# Reshaping an antibody against nitrogen regulatory protein P-II

The surface this antibody Fv covers is a helix and its neighboring loops on nitrogen regulatory protein P-II from Planctomycetota, where acidic, basic and hydrophobic side chains lie close together. All structures and binding outcomes here are computed, not measured.

Target: MKQVVAIIKPYLAEKVLDGLKRAPLEAIHVREVKGYGRQKSYLDQYGENEYSMAFLPKVEIVLWVDDLRVDEIVRKIVEVARTGRMGDGKIFVTSVDSFATIMEMGEQES

Starting Fv: VH: EVQLVQSGAEVKKPGSSVKVSCKASGYDFEYYAIHWVRQAPGQGLEWIGYITQLRRTTKYAQKFQGRVTLTSDKSTSTAYMELSSLRSEDTAVYYCARNLDFTGALGVWGQGTTVTVSS VL: DIQMTQSPSSLSASVGDRVTITCRASEHISDELSWYQQKPGKVPKLLIYNTDELEEGVPSRFSGSGSGTDFTLTISSLQPEDVATYYCQHYEDDLLTFGQGTRLEIK

Predicted structure:
Amino acid sequence: MKQVVAIIKPYLAEKVLDGLKRAPLEAIHVREVKGYGRQKSYLDQYGENEYSMAFLPKVEIVLWVDDLRVDEIVRKIVEVARTGRMGDGKIFVTSVDSFATIMEMGEQES
Amino acid sequence: EVQLVQSGAEVKKPGSSVKVSCKASGYDFEYYAIHWVRQAPGQGLEWIGYITQLRRTTKYAQKFQGRVTLTSDKSTSTAYMELSSLRSEDTAVYYCARNLDFTGALGVWGQGTTVTVSS
Amino acid sequence: DIQMTQSPSSLSASVGDRVTITCRASEHISDELSWYQQKPGKVPKLLIYNTDELEEGVPSRFSGSGSGTDFTLTISSLQPEDVATYYCQHYEDDLLTFGQGTRLEIK
């Protein structure tokens, strides 16, 4: 089981999610975030009201899937979300030590 | 057209190793895993393992753990299966196969490579 | 490990018959199950994936169904060219396992 976290441009989120709609995900979560990357030293040049304007809106997609499908999911996300311009985002893949559905946890009591 | 073309038949002695190649064409090699499946004479299909291409993740069936190594070369779009410490019961046709989009269903198969292990 | 058990191991049927082959998982699985046809001397051919989705180019007389532990391949009207061995395979959670196969013959 792997967790995939993709932080992408908001206007591409629907297209990315559409490309994943047939993927056998254990779960998928989407939230709106604001991002600030390696340009932190650039932010030191803004005035006090401009600091929050340096953060850009992003969509964070978090999903869980088995190892077999991770590469295909990553490739699909990158294919849709990559524009070649600054702010295309980040993608992370992490291992999940254990995963369970809360309702099913009570069913294994003997 | 998506194709998987395998290396030729091999005759091996017990205790040796074999390395079978699987050259992929007609698709983006990094999108899909390559699976390996074998079939002993008169027997059913047996899954050996897979390798993914972007992250190079490998999974092996328990039976083959410790004896099989799956690798690939992105520059030539070729996957490899190496099986060591060969025994006569490893005599089989070895297939490579590619999964369909978002499934472990094996939609494209290589032609098979016959490996014969005999004294 | 999940075990896949096919029933029957072999069967004979007449042309035009409705044929049903079953596959039972040793534990509850998702709909991540495929069916394969293998004719003598040929490579396996995917028929059905995700329990009930027909692969391109496969005749519509083939269908799949099931859930949980019990899955079924159905041939609505058996044809002479359907003589083969049929395999199920699950692929949930990186555990890929074939059933032992069902040999289908014409009477």
């Amino acid at each position: 089981m792997k967790q995939v976290v993709a932080i992408i441009k908001p206007y591409l989120a629907e297209k990315v999610l559409d490309g994943l709609k047939r993927a056998p995900l254990e779960a998928i979560h989407v939230r709106e975030v604001k991002g600030y990357g390696r340009q932190k030293s650039y932010l030191d040049q803004y005035g006090e009201n401009e600091y929050s304007m340096a953060f850009l809106p992003k969509v964070e997609i978090v999903l869980w899937v088995d190892d077999l499908r991770v590469d295909e999911i990553v490739r699909k996300i990158v294919e849709v979300a990559r524009t070649g311009r600054m702010g295309d985002g980040k993608i992370f893949v992490t291992s999940v030590d254990s995963f369970a559905t809360i309702m099913e946890m009570g069913e294994q009591e003997s | 057209e998506v194709q998987l073309v395998q290396s030729g038949a091999e005759v091996k002695k017990p205790g040796s190793s074999v390395k079978v190649s699987c050259k992929a064409s007609g698709y983006d090699f990094e999108y899909y895993a390559i699976h390996w499946v074998r079939q002993a004479p008169g027997q059913g299909l047996e899954w050996i393992g897979y390798i993914t291409q972007l992250r190079r993740t490998t999974k092996y069936a328990q039976k083959f753990q410790g004896r099989v190594t799956l690798t690939s070369d992105k520059s030539t779009s070729t996957a490899y299966m190496e099986l060591s410490s060969l025994r006569s019961e490893d005599t089989a046709v070895y297939y490579c196969a590619r999964n369909l989009d978002f499934t472990g269903a094996l939609g494209v198969w290589g032609q098979g490579t016959t490996v014969t292990v005999s004294s | 490990d999940i075990q896949m058990t096919q029933s029957p191991s072999s069967l004979s049927a007449s042309v035009g018959d409705r044929v049903t082959i079953t596959c039972r998982a040793s534990e509850h699985i998702s709909d991540e199950l495929s069916w394969y046809q293998q004719k003598p001397g040929k490579v396996p051919k995917l028929l059905i994936y995700n329990t009930d989705e027909l692969e391109e180019g496969v005749p519509s007389r083939f269908s799949g169904s099931g859930s949980g532990t019990d899955f079924t391949l159905t041939i609505s009207s058996l044809q002479p060219e359907d003589v083969a061995t049929y395999y199920c395979q699950h692929y949930e959670d990186d555990l890929l396992t074939f059933g032992q196969g069902t040999r289908l013959e014409i009477k």

Binder residues are marked VH or VL and numbered sequentially along each chain; unmarked residues belong to the target. Each step swaps residues in the template, the best design so far, and is compared with it.

## 1. VH D28Y/Y31L and VL Y91N

VH Asp28 forms a salt bridge with Arg75, while VH Tyr31 rests against Arg75 and hydrogen-bonds to Glu79. VL Tyr91 only grazes Asp66 and Arg69. The variant is predicted to bind less strongly than the template. It cannot be placed reliably on the target, so lost polar contacts are only a possible explanation.

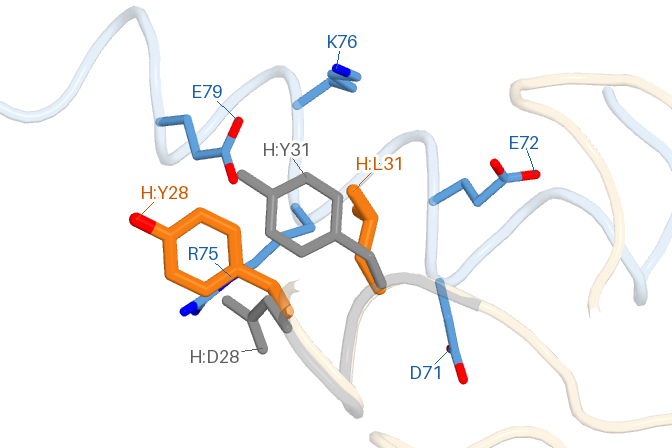
VH D28Y/Y31L near Arg75 and Glu79, with old side chains gray, new ones orange and target residues blue. Only one of the repeated predictions is pictured each time, with dashes for its possible hydrogen bonds; the description keeps to bonds found in a majority of the models.

## 2. VL Y91K

VL Tyr91, in CDR-L3, makes little contact with Asp66 and Arg69. With lysine there, the target is expected to find the Fv a tighter partner. VL Lys91 lies along Asp66, Leu68 and Arg69 and forms a salt bridge with Asp66, which probably outweighs repulsion from Arg69. This variant becomes the template.

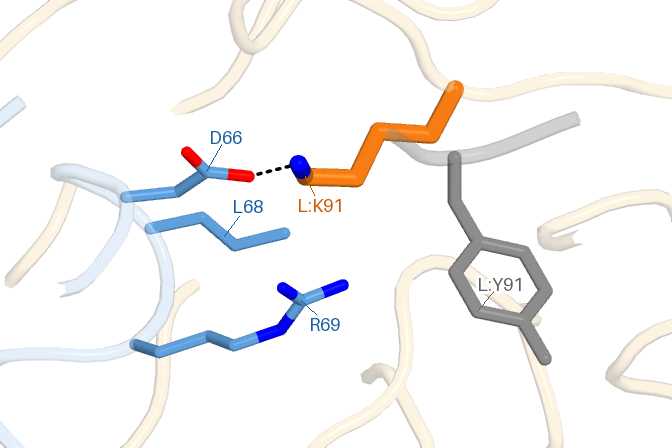
VL Y91K beside Asp66, Leu68 and Arg69.

## 3. VH L100I and VL E32Q/D94S

VH Leu100 brushes Glu72, and VL Glu32 pairs with Arg69. VL Asp94 sits against Asp66 and Asp67, despite their shared charge, and hydrogen-bonds to the backbone of Asp67 and Leu68. Together, the swaps push predicted binding downward. VH Ile100 changes little, VL Gln32 trades the salt bridge for a hydrogen bond, and VL Ser94 loses the backbone bonds. Either VL change could be responsible.

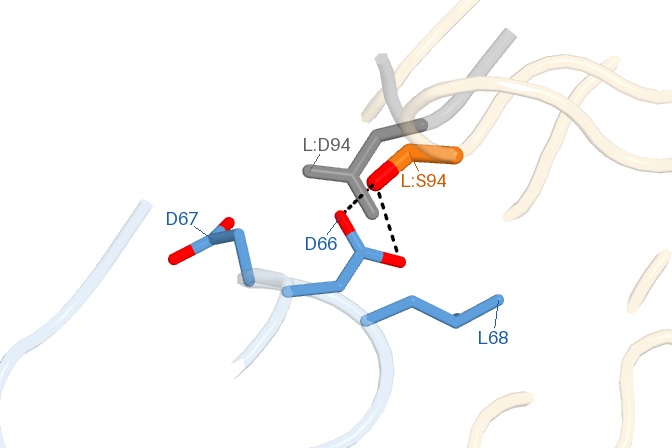
VL D94S beside Asp66, Asp67 and Leu68.

## 4. VL E32W

VL Glu32, in CDR-L1, bridges to Arg69 while lying near the like-charged Asp66. On this prediction, tryptophan would make binding much weaker. No dependable complex emerges. The large, neutral ring cannot form the salt bridge and may also crowd the site.

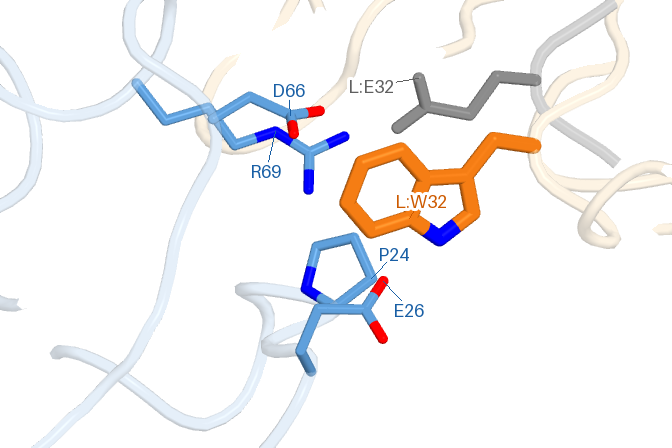
VL E32W near Asp66 and Arg69.

## 5. VH Q53T

VH Gln53, in CDR-H2, hydrogen-bonds to Asp71 through its backbone. In the model, the threonine variant binds less strongly than the template. The backbone bond survives and neighboring residues even gain packing, so the contacts do not explain the decline.

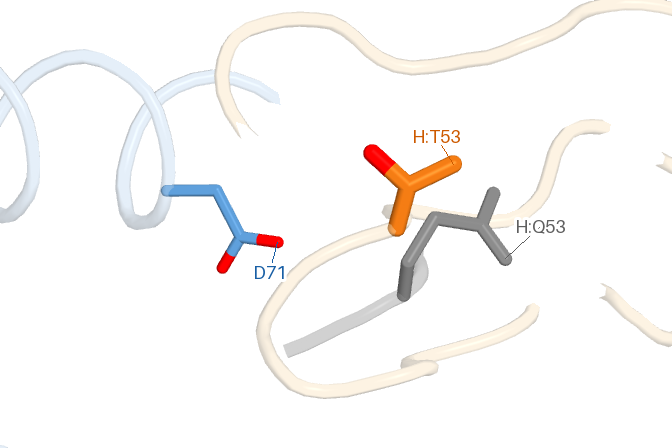
VH Q53T beside Asp71.

## 6. VH R55S

VH Arg55 leans on Val70 and Val93, with its positive charge close to Lys2. With serine in its place, the target should, by computation, find a far tighter partner.

VH Ser55 keeps the Val70 contact and hydrogen-bonds to Asp71 through both backbone and side chain. Elsewhere, VH Tyr31 reaches Val74, VH Thr57 meets Asp67, and VH Asp101 bridges to Arg75. Shedding bulk and repulsion from Lys2 probably lets the Fv seat better. The swap joins the template.

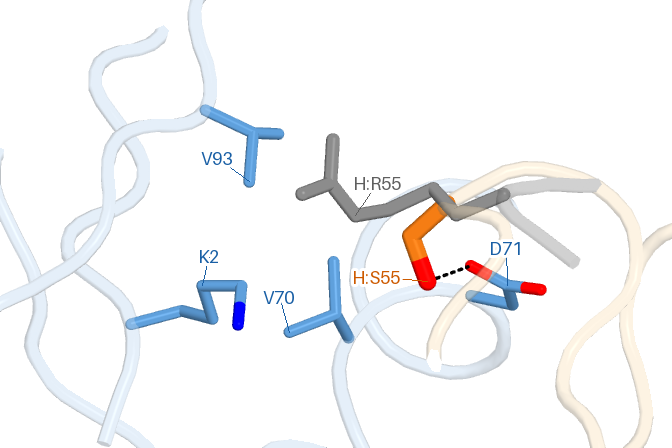
VH R55S among Lys2, Val70, Asp71 and Val93.

## 7. VH Q53H/L54F/D101E

VH Gln53 and VH Leu54 make backbone hydrogen bonds to Asp71, and the leucine also contacts Asp71 and Val74. VH Asp101, in CDR-H3, pairs with Arg75 near the like-charged Glu72. This combination moves predicted binding upward.

VH His53 and VH Phe54 keep the old contacts. The longer VH Glu101 lies against Glu72 and bridges to both Arg75 and Lys76, while VH Asn99 gains contact with Leu68. The extra reach may help, but no swap is isolated. All three are carried forward.

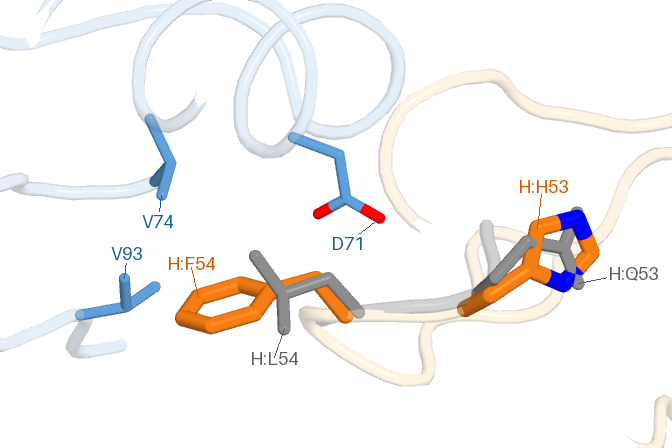
VH Q53H/L54F near Asp71, Val74 and Val93.

## 8. VH A33F

VH Ala33, in CDR-H1, only just reaches Leu68. Phenylalanine here would, on this prediction, weaken binding greatly. The ring meets Leu68 and Glu72, but VH Tyr32 loses its packing with Glu72, VH His35 with Leu68, and VH Lys59 with Asp67. The added bulk seems to displace established contacts.

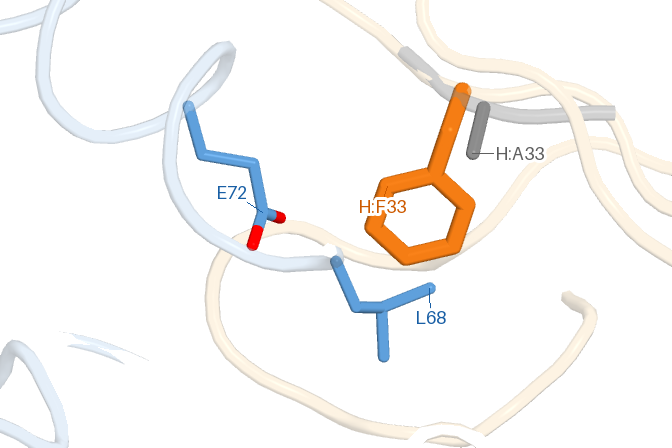
VH A33F beside Leu68 and Glu72.

## 9. VH Y31K/F102H and VL D94H

VH Tyr31 covers Asp71, Val74 and Arg75. VH Phe102 nestles among Ala23, Pro24, Glu72, Ile73 and Lys76, and VL Asp94 holds the backbone of Asp67 and Leu68. The variant's computed binding is far weaker than the template's.

The Fv shifts on the target. VH Lys31 loses Asp71 and Val74, VH His102 no longer reaches Ile73 or Lys76, and VL His94 gives up the backbone bonds. The damage may well be shared.

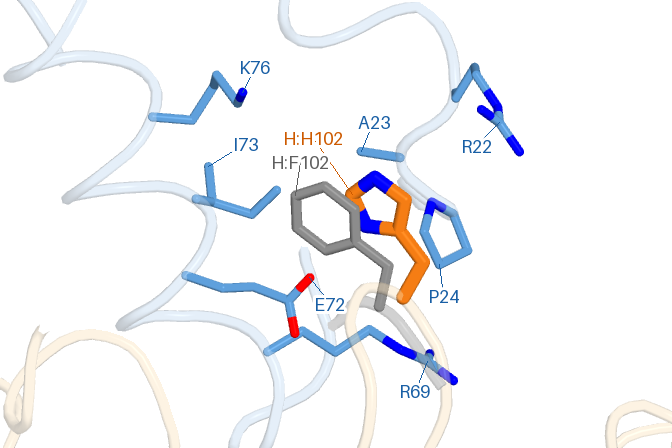
VH F102H near Ala23, Pro24, Glu72 and Ile73.

## 10. VL D93N

VL Asp93 has no lasting contact with the target in this template. With asparagine, the target is predicted to find an essentially unchanged partner. The new residue also stays out of contact, which likely makes the charge unimportant. The template keeps aspartate.

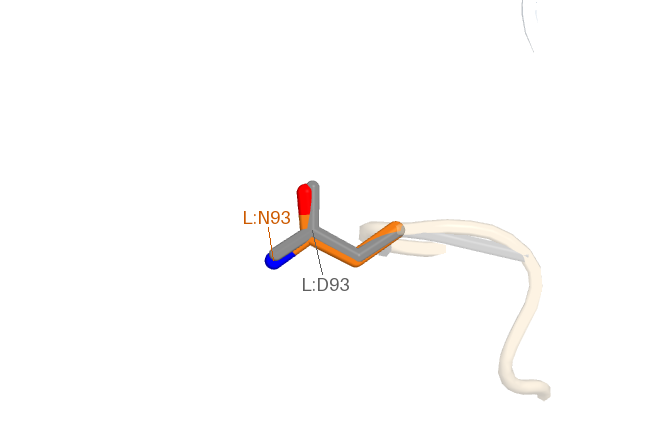
VL D93N, with no target residue close enough to draw.

## 11. VH E30F

VH Glu30 has only a glancing contact with Asp71. Phenylalanine pushes modelled binding in neither direction. The ring remains just as peripheral, apparently finding no surface to cover, and is not adopted.

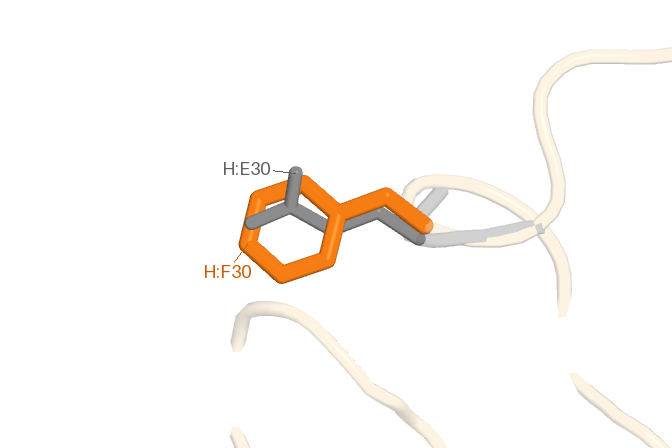
VH E30F, with no target residue near enough to show.

## 12. VH Y50K/S55I/F102W

VH Tyr50 rests on Leu68 and hydrogen-bonds to its backbone. VH Ser55 bonds to Asp71, and VH Phe102 lies between Pro24 and the helix. These swaps are expected to make binding much weaker. The model settles on no clear arrangement. A charge beside Leu68, the lost serine hydroxyl and a larger ring are all possible causes.

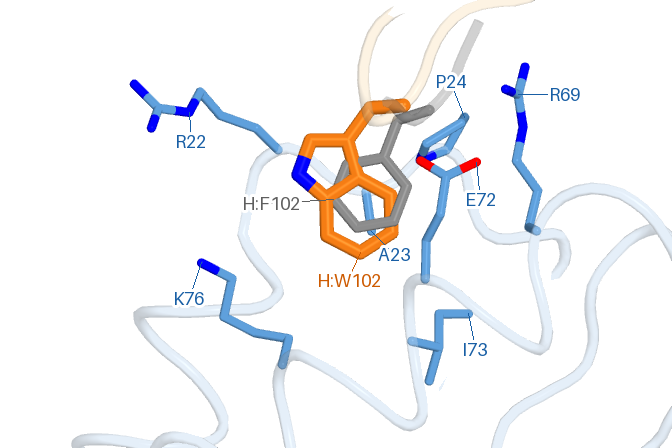
VH F102W near Ala23, Pro24, Glu72 and Ile73.

## 13. VH Y31N/T52Y/E101R

VH Tyr31 lies across the helix, VH Thr52 skims Asp67, Leu68 and Asp71, and VH Glu101 pairs with Arg75 and Lys76. The variant is predicted to bind far less strongly than the template. Its placement is uncertain. An arginine facing Arg75 and Lys76 would plausibly be repelled, though the other swaps may matter as much.

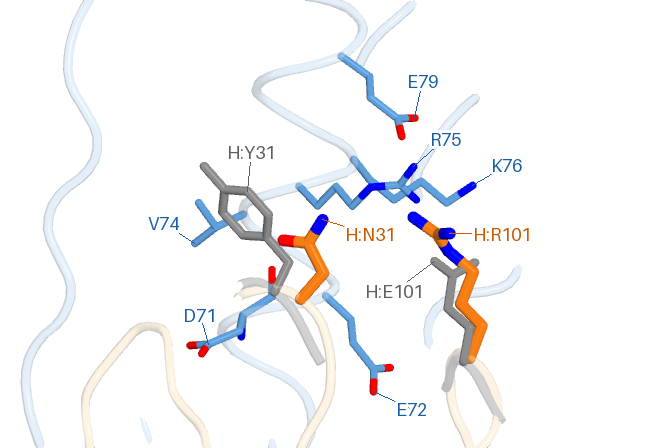
VH Y31N/E101R laid onto the template's pose, near Val74, Arg75 and Lys76.

## 14. VH F102Y

VH Phe102 contacts Ala23, Pro24, Glu72, Ile73 and Lys76. With tyrosine, the target finds about the same partner in the model. The ring keeps most of its neighbors and adds Arg22, but loses Lys76 and a backbone bond to Arg69. VH Glu101 also loses its bridge to Lys76. The preserved ring packing may be what counts most. Phenylalanine stays.

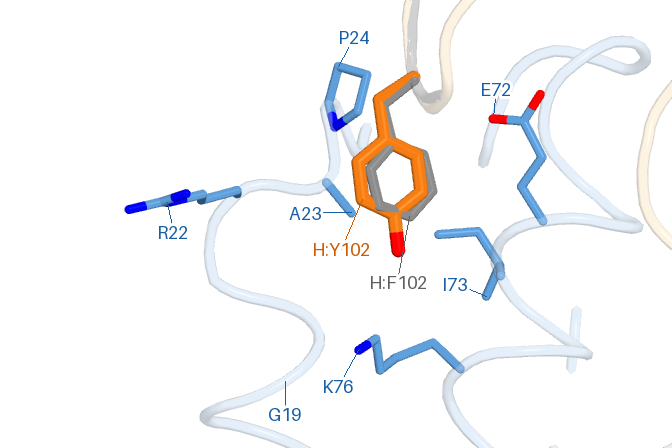
VH F102Y among Arg22, Ala23, Pro24 and Ile73.

## 15. VH T57D

VH Thr57 sits against Asp67. Aspartate leaves predicted binding about where it was. It gains a salt bridge with Lys2 but brings negative charge next to Asp67, and the effects may cancel. The template is unchanged.

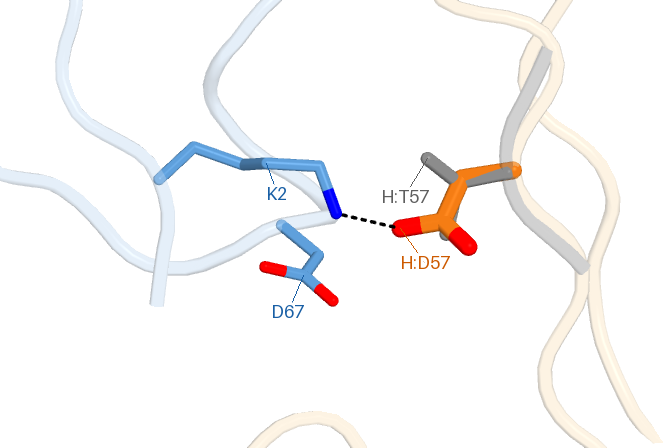
VH T57D near Lys2 and Asp67.

## 16. VH F54L/S55R and VL D94N

VH Phe54 contacts Asp71 and Val74, VH Ser55 bonds to Asp71, and VL Asp94 bonds to the backbone of Asp67 and Leu68. On this prediction, the swaps would make binding weaker.

VH Leu54 keeps the same contacts, and VL Asn94 retains the backbone bonds. VH Arg55 bridges to Asp67 and Asp71 but again approaches Lys2, while VH Tyr50 and VH His53 lose hydrogen bonds to the Leu68 backbone and Asp71, respectively. Step 6 makes the arginine the likeliest cause, though it is not isolated here.

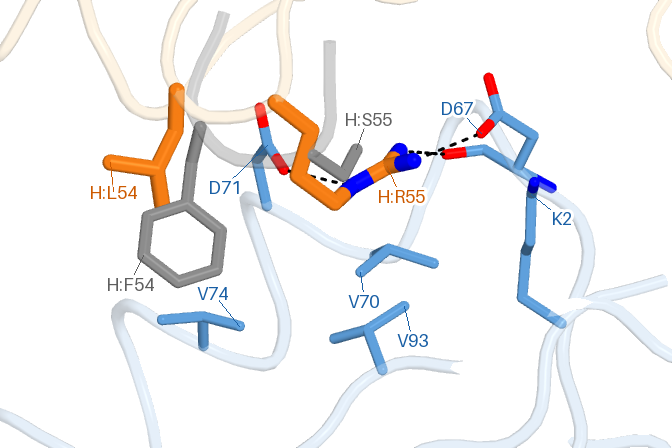
VH F54L/S55R near Lys2, Asp67, Asp71 and Val74.

## The resulting design

The best design is the template from step 7, carrying VH Q53H/L54F/R55S/D101E and VL Y91K. It is predicted to bind far more strongly than the starting Fv, with a confidently modelled interface.

Final Fv: VH: EVQLVQSGAEVKKPGSSVKVSCKASGYDFEYYAIHWVRQAPGQGLEWIGYITHFSRTTKYAQKFQGRVTLTSDKSTSTAYMELSSLRSEDTAVYYCARNLEFTGALGVWGQGTTVTVSS VL: DIQMTQSPSSLSASVGDRVTITCRASEHISDELSWYQQKPGKVPKLLIYNTDELEEGVPSRFSGSGSGTDFTLTISSLQPEDVATYYCQHKEDDLLTFGQGTRLEIK

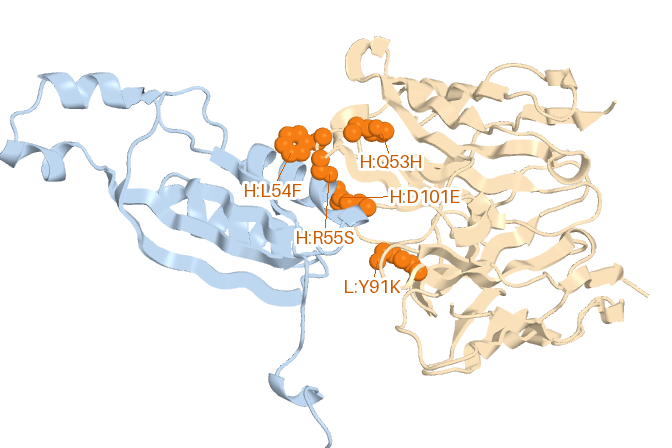
The final complex, with the target pale blue, the binder pale orange and side chains that differ from the start as orange spheres.

## What this target wants from a binder

The predictions favor charges matched locally along the stretch from Asp66 to Lys76: lysine at VL 91 for Asp66, glutamate at VL 32 for Arg69 and, less certainly, glutamate at VH 101 for Arg75 and Lys76. At VH 55 they strongly prefer a small serine that bonds to Asp71 over an arginine that approaches Lys2.

Aromatic rings supply much of the modelled packing. Phenylalanine or tyrosine suits VH 102, between Pro24 and Ile73. VH Tyr31 covers the helix, VH Tyr50 holds Leu68, and VL Asp94 hydrogen-bonds to the backbone nearby. These three are changed only in combinations, so the case for keeping them is indirect.

The predictions argue against large rings at VH 33 and VL 32, and against threonine at VH 53. The swaps tried at VH 30, VH 57 and VL 93 make little computed difference. A new contact seems most useful when it brings no offsetting repulsion and leaves the main contacts intact.